Designing a nanobody against an MPN domain-containing protein

The target is an MPN domain-containing protein from Desulfosarcina ovata subsp. ovata: MKKKDANDPVKKHVTYAYRISMIRDKAIQYEGTISNAVLGADLVYKTISSCGQDDREQLIIVMLNARNKVVGTNVISVGSITCSPTFLREVFKPAIAASASAVIIGHNHPSGTLDPSADDMLITKKIIAVAKLLDITVHDHVIVDMTSTNYYSFSDRGVMNNLKNEARRFLDQL

The starting nanobody, numbered sequentially along its chain: EVQLVESGGGLVQAGGSLRLSCVASGIDIELNGMAWYRQPPGNERDWVATIFEQNISLADSVKGRFTVSRDNAKNTLYLQMNSLEPEDTATYYCWDRNNRIWGQGTLVTVSS

Modelled complex:
Amino acid sequence: MKKKDANDPVKKHVTYAYRISMIRDKAIQYEGTISNAVLGADLVYKTISSCGQDDREQLIIVMLNARNKVVGTNVISVGSITCSPTFLREVFKPAIAASASAVIIGHNHPSGTLDPSADDMLITKKIIAVAKLLDITVHDHVIVDMTSTNYYSFSDRGVMNNLKNEARRFLDQL
Amino acid sequence: EVQLVESGGGLVQAGGSLRLSCVASGIDIELNGMAWYRQPPGNERDWVATIFEQNISLADSVKGRFTVSRDNAKNTLYLQMNSLEPEDTATYYCWDRNNRIWGQGTLVTVSS
């Protein structure tokens, strides 16, 4: 029976040095500078369209630089978005990697309805709060109908300002 | 003028097959994302399938039974439906995801 010798060399451990990069997946053609909710909703729709699973919620992010130019888009999740314990990390991973100064959040409802749910309101407030800590501006949250040109803009409806105020009050308690 | 015209619907027994066609004019379907939706009687439209470039996505309820293809020379989108069930009874629509245009639909009735 072989027993451990007190003079045996300590075993070495291995780890790896990583680089962080973004990889282009698909080209998305869209109208010019995103200067209003109509143009923002169009890019949200086109991003979700690239995913193509319209029987489930498809959550995406549009990432913008300090001059409000689109840096890219990313499909964050396909399926239920409200139950993941790592959800907020997944929302901000692409924005951080792209060094975004601002974002637009977008999703569809499988039913095609546009009114935000209570969960949509809550998660948007959390996203705004985290974005403020990261010095990222959330310009809008847009809900699109994959079967029409209709959309719901939190910004157009005054909802974004309300949620930003709620998030600020939450953060002031820190 | 952009038009999408579906055809190939009809009455079929459970377990049977149908192939639906969507003939496009005024667009080039090779360049567009295209989708199939269906509307069961008295219900809302449900997504069935999407084709965009080489990517095909299918609803869980039809995976393994339905396939999507297109013939770019005929500017036609196809939906091959096998192992049909009564729950597949619906009006089937093709949808141009880029121009956001519907066809008029074709009725599929699956009898038990």
């Amino acid at each position: 029976m072989k027993k451990k010798d007190a003079n045996d060399p300590v075993k070495k451990h291995v780890t790896y040095a990583y680089r962080i990069s973004m990889i282009r997946d698909k080209a998305i053609q869209y109208e010019g500078t995103i200067s209003n909710a109509v143009l923002g909703a169009d890019l949200v729709y086109k991003t979700i369209s690239s995913c193509g699973q319209d029987d489930r919620e498809q959550l995406i992010i549009v990432m913008l630089n300090a001059r409000n130019k689109v840096v890219g888009t990313n499909v964050i999740s396909v399926g239920s978005i409200t139950c993941s314990p790592t959800f907020l990390r997944e929302v901000f991973k692409p924005a951080i990697a792209a060094s975004a100064s601002a974002v637009i959040i977008g999703h569809n409802h499988p039913s095609g309805t546009l009114d935000p749910s209570a969960d949509d309101m809550l998660i948007t407030k959390k996203i705004i709060a985290v974005a403020k800590l990261l010095d990222i501006t959330v310009h809008d949250h847009v809900i699109v109908d994959m079967t029409s040109t209709n959309y719901y803009s939190f910004s157009d409806r005054g909802v974004m300002n309300n949620l930003k105020n709620e998030a600020r009050r939450f953060l002031d308690q820190l | 003028e952009v038009q999408l015209v579906e055809s190939g619907g009809g009455l079929v027994q459970a377990g049977g097959s149908l192939r639906l066609s969507c003939v496009a004019s005024g667009i080039d379907i090779e360049l567009n994302g295209m989708a199939w939706y269906r509307q069961p009687p008295g219900n809302e439209r449900d997504w069935v399938a999407t084709i965009f470039e080489q990517n095909i996505s299918l609803a869980d309820s039809v995976k393994g039974r339905f396939t999507v293809s297109r013939d770019n020379a005929k500017n036609t989108l196809y939906l091959q439906m096998n192992s049909l069930e009564p729950e597949d009874t619906a009006t089937y629509y093709c949808w141009d995801r880029n121009n956001r245009i519907w066809g008029q639909g074709t009725l599929v009735t699956v009898s038990s």

Every structure and outcome here comes from computational prediction, and none has been confirmed by experiment.

Step 1. We begin with R100→H, and this variant is predicted to bind the target more loosely. In the starting design, R100 in the binder's CDR3 forms a salt bridge with target D42 and rests against target Y45 and T149. With histidine, the complex has no reliable placement. Histidine is shorter and mostly neutral, so it probably cannot sustain that charge pair. We keep the starting design.

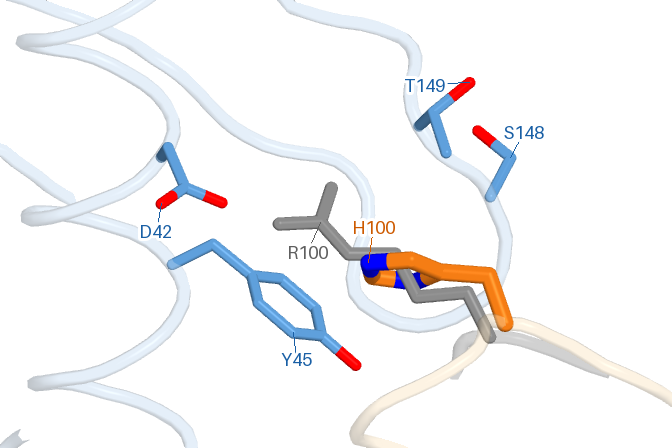
R100→H overlaid on the earlier pose near target D42, Y45 and T149, with the old side chain gray, the new one orange and target residues blue. Each close-up shows one of several predicted models, with close polar atoms joined by dashes; the text goes by what most predictions agree on, which may be fewer bonds.

Step 2. Here's my read on S57→N: probably a gain in affinity, going by the prediction. The serine, in CDR2, only brushes target C51, G52 and Q53. Asparagine hydrogen bonds to the backbone of C51 and lies against Q53. Its amide reaches a little farther than a serine hydroxyl, which seems to turn a near miss into a useful contact. This variant becomes the running best.

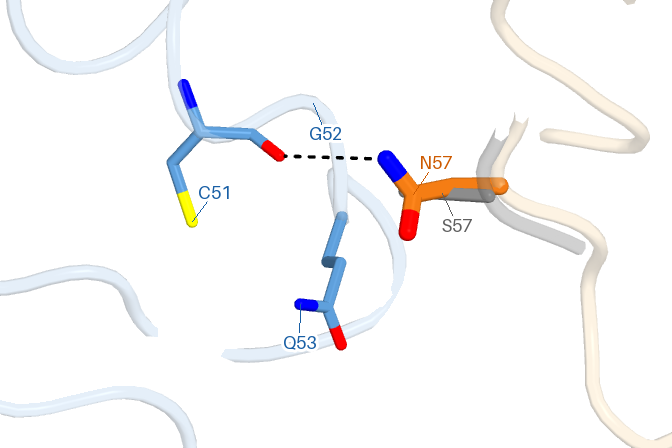
S57→N beside target C51, G52 and Q53.

Step 3. In the F52→L/N55→F/R97→Q variant, the predicted bond with the target is much weaker than in the running best. Before the changes, the binder's F52 in CDR2 leans on target S50, and its neighbor N55 grazes target K26. R97 in CDR3 does much more: its backbone hydrogen bonds to target Y45, while it also lies against target S49, bonds to that residue's backbone and forms a salt bridge with target D54. The variant finds no dependable fit. Losing that positive charge is a plausible cause, but three simultaneous changes leave the blame unassigned, and we keep none.

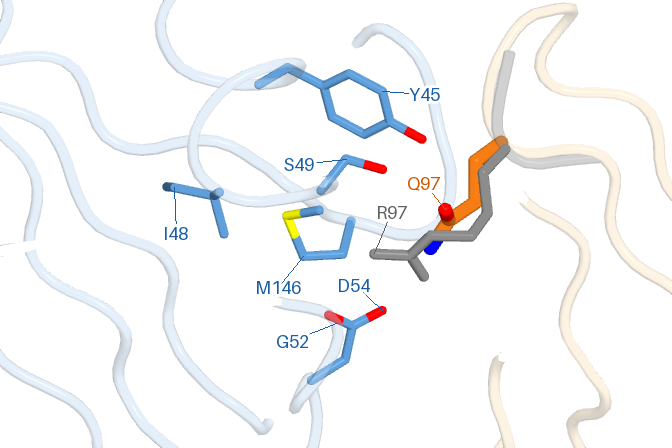
R97→Q overlaid on the earlier pose, with target Y45, S49 and D54.

Step 4. If R97→F goes ahead, the running best is expected to remain the better binder by far. This time position 97 changes alone, and again no trustworthy complex emerges. A phenyl ring can neither pair with target D54 nor donate a hydrogen bond to the backbone of target S49. I infer that this design depends on the arginine's polar contacts, with nothing else in place to supply them.

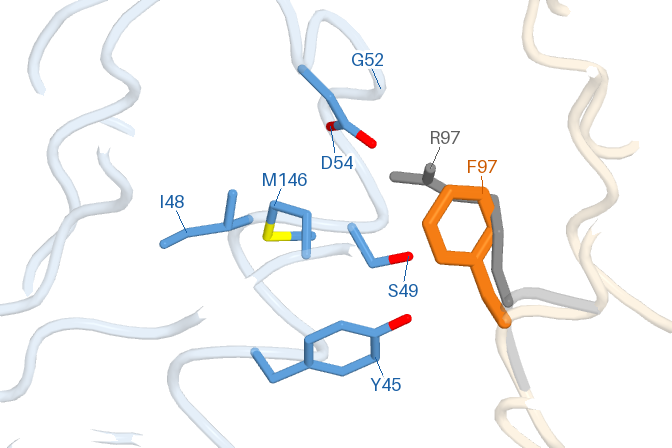
R97→F overlaid on the earlier pose, with target Y45, S49, D54 and M146.

Step 5. N57→L/R97→E/R100→M probably impairs binding, and the predicted loss is large. Leucine lacks the amide that bonds to the backbone of target C51. Glutamate puts a negative charge where arginine paired with target D54, and methionine has no charge to offer target D42. The model cannot settle on a binding arrangement. Any of these could hurt, and we cannot separate them, so the running best stands.

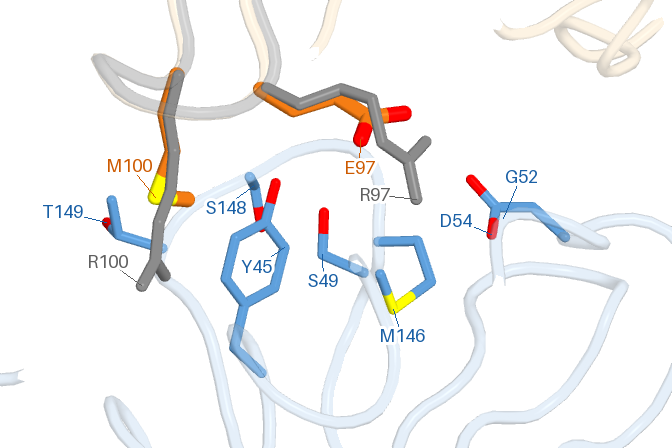
R97→E/R100→M overlaid on the earlier pose, with target Y45, S49, D54 and T149.

Step 6. Introducing G33→K into the binder sharply decreases its predicted affinity for the target. The glycine, in CDR1, has no lasting contact with the target, and the lysine variant gives no convincing complex. Lost contacts therefore don't explain the result. Perhaps a long, positive side chain here crowds or repels the binder's own R97. We stay with the design from step 2.

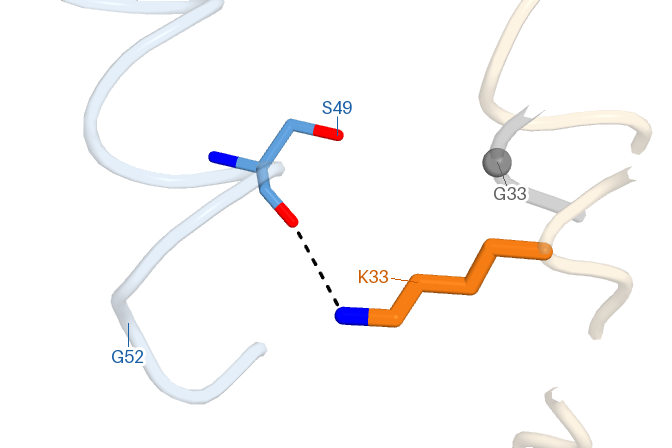
G33→K near target S49 and G52.

Step 7. As for G33→K/L58→Y/R97→F, this variant is predicted to bind the target more tightly. The binder's K33 now makes the salt bridge with target D54 and the hydrogen bond to the backbone of target S49, both formerly made by R97. F97 retains the backbone hydrogen bond to target Y45. Position 58, in CDR2, has no consistent target contact as leucine or tyrosine. The binder also shifts, and loses some contacts: framework Y37 with target D54, framework W47 with target Q53, and CDR2 T50 with the backbone of target G52.

Notice that G33→K and R97→F are each strongly unfavorable alone. My inference is that this site wants one positive side chain, and that lysine can supply it once arginine makes way. L58→Y is never tested separately, so its share is unknown. All three changes enter the running best.

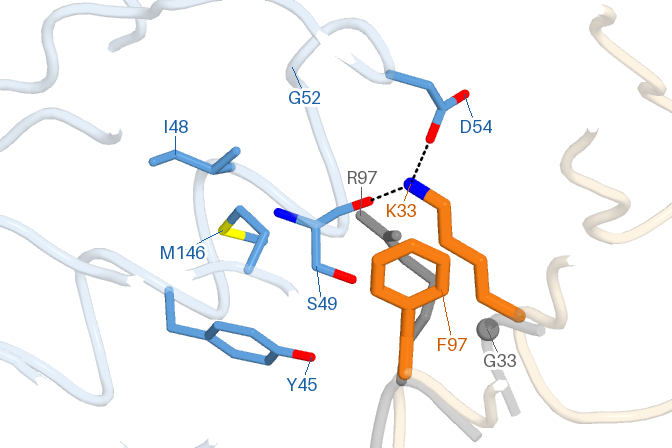
G33→K/R97→F with target Y45, S49, D54 and M146.

Step 8. My read on F97→W: probably a large loss in predicted affinity. The binder's F97 hydrogen bonds to target Y45 through its backbone, which tryptophan could in principle do too, yet the variant has no credible docked position. The double ring may simply be too bulky for this part of the interface. Phenylalanine stays.

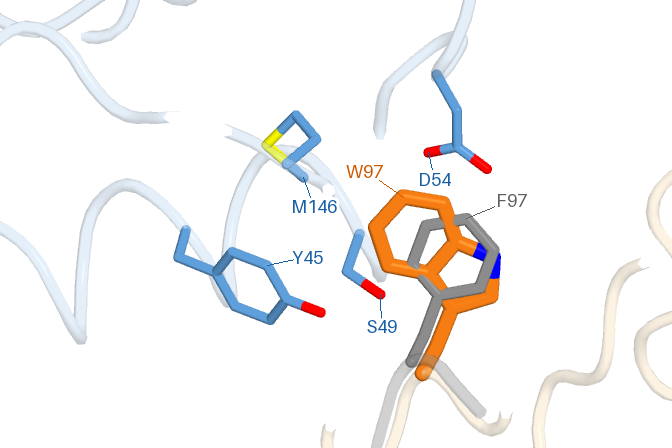
F97→W with target Y45, S49, D54 and M146.

Step 9. In the N57→Q/W95→Y/R100→P variant, the modelled bond with the target is far weaker than in the running best. Since the shift, the binder's N57 only skims target D54. W95 in CDR3 sits against target T147, and R100 still pairs with target D42 while touching Y45 and T149. After the changes, the binder's placement is uncertain. Tyrosine offers a smaller ring surface, while proline removes the charge and constrains the loop backbone. Step 1 makes position 100 a suspect, though no change is isolated here, and we discard all three.

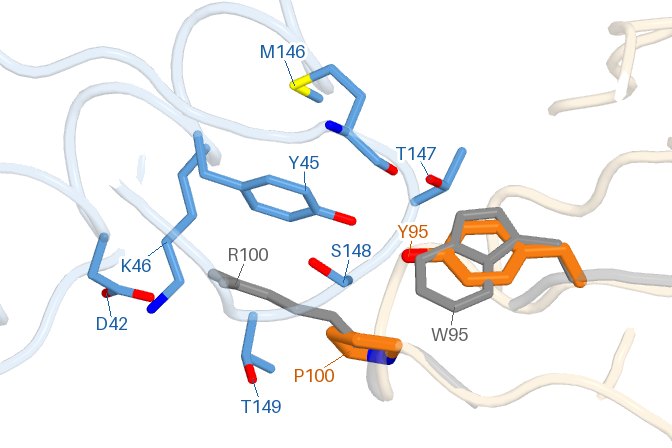
W95→Y/R100→P overlaid on the earlier pose, with target D42, Y45, T147 and T149.

Step 10. If N55→K goes ahead, the running best is expected to be outperformed as a binder of the target. In the current pose, neither asparagine nor lysine at this CDR2 position touches the target consistently. The new contact appears elsewhere, as the binder's F97 settles against target M146, a natural pairing of an aromatic ring with a nonpolar side chain. The effect may be indirect, perhaps through loop shape or a more positive charge facing an acidic site. We carry K55 forward.

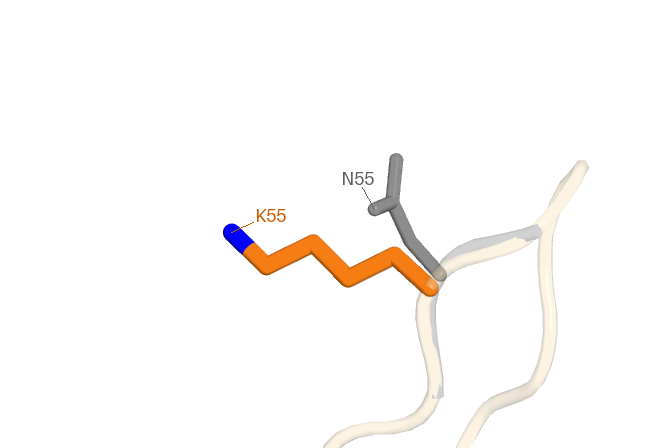
N55→K, with no target residue close enough to be drawn.

Step 11. D28→T probably makes no difference to binding, according to the model. This CDR1 position has no regular target contact as either aspartate or threonine. Removing a negative charge here brings no evident benefit, presumably because it lies away from the interface. The running best keeps D28.

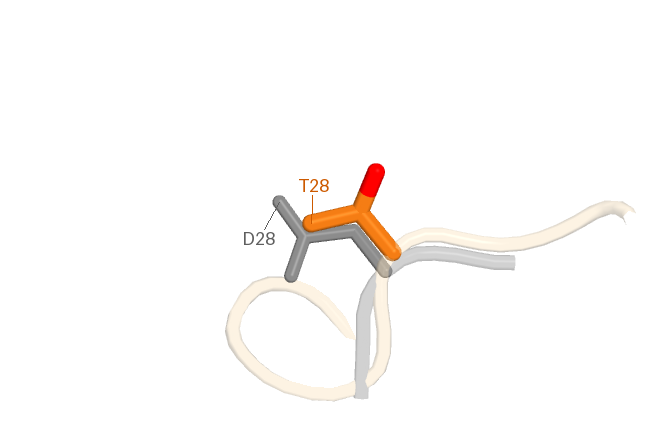
D28→T, with no target residue near enough to be shown.

Step 12. Introducing K33→E into the binder greatly decreases its computed affinity for the target. The lysine pairs with target D54 and donates a hydrogen bond to the backbone of target S49. Glutamate can do neither and would bring one acid up against another, and the variant yields no reliable complex. This supports the idea that, with R97 gone, position 33 has to provide the positive charge. We keep the lysine.

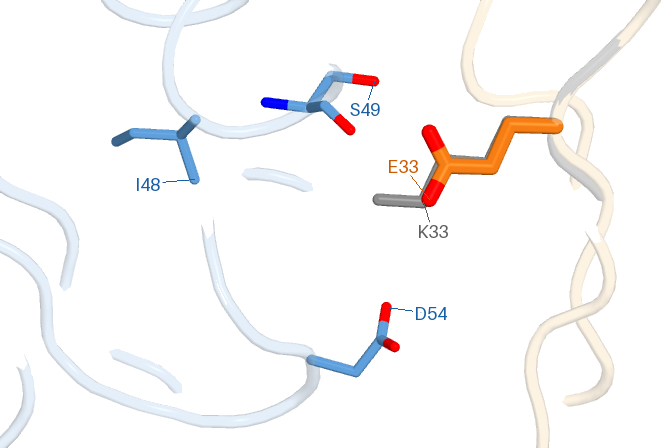
K33→E overlaid on the earlier pose, with target I48, S49 and D54.

Step 13. Turning to F97→Y, this variant is predicted to bind the target more loosely. The backbone hydrogen bond to target Y45 survives, but the ring's contact with target M146 disappears. Tyrosine adds only a hydroxyl, which may be enough extra size or polarity to unseat the ring. Together with the larger loss for tryptophan, this suggests a snug space, and we retain F97.

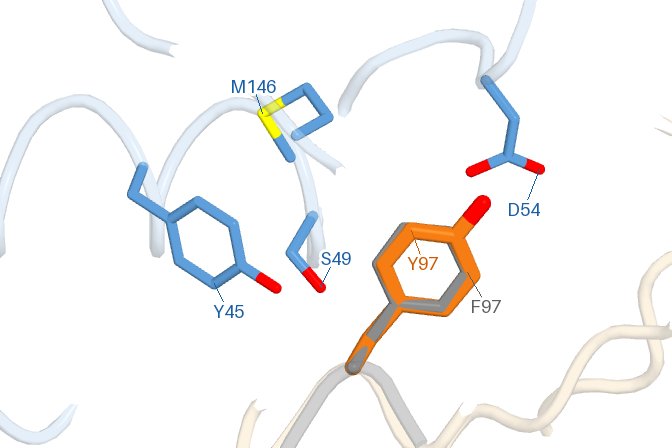
F97→Y with target Y45, S49, D54 and M146.

Step 14. Here's my read on I56→T: probably a gain in predicted affinity. Neither side chain at this CDR2 position makes a persistent contact with the target, so the contacts don't account for it. A smaller, more polar residue might help the loop present the neighboring N57, but that is conjecture. T56 joins the running best.

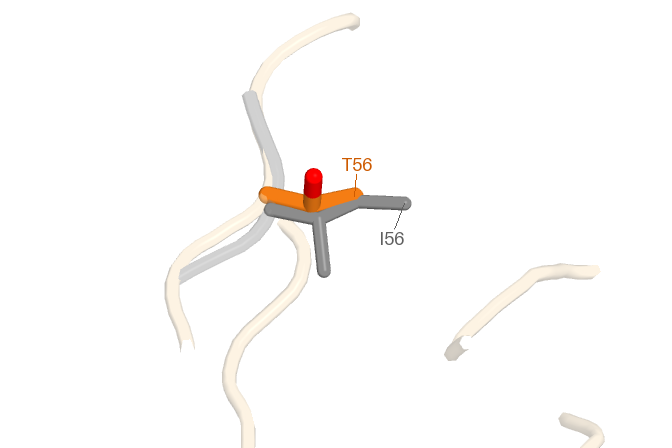
I56→T, with no target residue within drawing range.

Step 15. In the R100→Y variant, the predicted bond with the target is much weaker than in the running best. The arginine still forms its salt bridge with target D42 and lies against target Y45 and T149, whereas tyrosine leaves the complex poorly defined. A ring might offer packing surface, but it brings no positive charge. As with histidine, the likely problem is the missing partner for D42, so R100 stays.

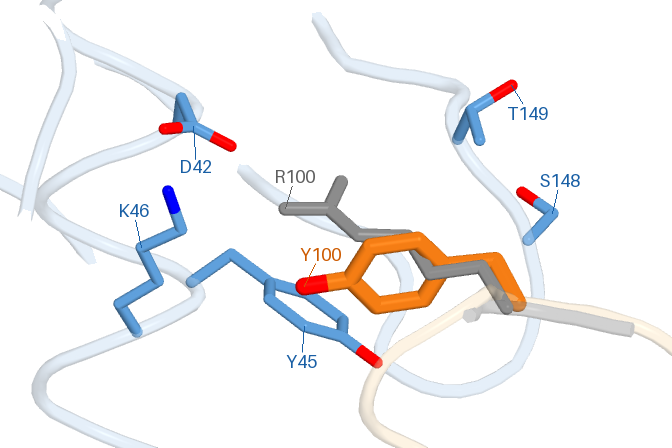
R100→Y overlaid on the earlier pose, with target D42, Y45 and T149.

The overall best is the design from step 14, carrying G33→K/N55→K/I56→T/S57→N/L58→Y/R97→F. It is predicted to bind far better than the starting nanobody, with moderate confidence in the modelled interface.

Its sequence is: EVQLVESGGGLVQAGGSLRLSCVASGIDIELNKMAWYRQPPGNERDWVATIFEQKTNYADSVKGRFTVSRDNAKNTLYLQMNSLEPEDTATYYCWDFNNRIWGQGTLVTVSS

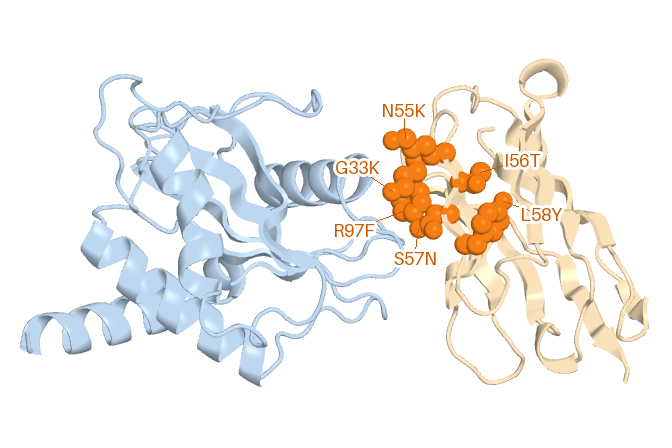
The whole final complex, with the target pale blue, the binder pale orange and the side chains that differ from the start as orange spheres.

So what does this target want? The predictions favor a positive partner for each of two target aspartates. Helical D42 pairs with the binder's R100, and every variant replacing that arginine fares worse. Loop residue D54 pairs with the binder's K33, which also bonds to the backbone of target S49. Small polar side chains add support, with the binder's T50 and N57 both hydrogen bonding to D54, while its W47 lies against target D54 and D55.

The predictions also favor aromatic residues along the target loop from M146 to T149. The binder's W95 and framework W102 pack there and hydrogen bond to the backbones of M146 and T147 respectively, and its Y37 rests on T147, although none of these is tested alone. With K33 present, binder position 97 does best as phenylalanine among the rings tried. Lysine at 55 and threonine at 56 are favored without touching the target directly.

What the predictions disfavor is an acid facing D54, a neutral residue at binder position 100, or a ring larger than phenylalanine's at 97. Above all, they favor treating binder positions 33 and 97 together, with a positive charge at one of them rather than at both or neither.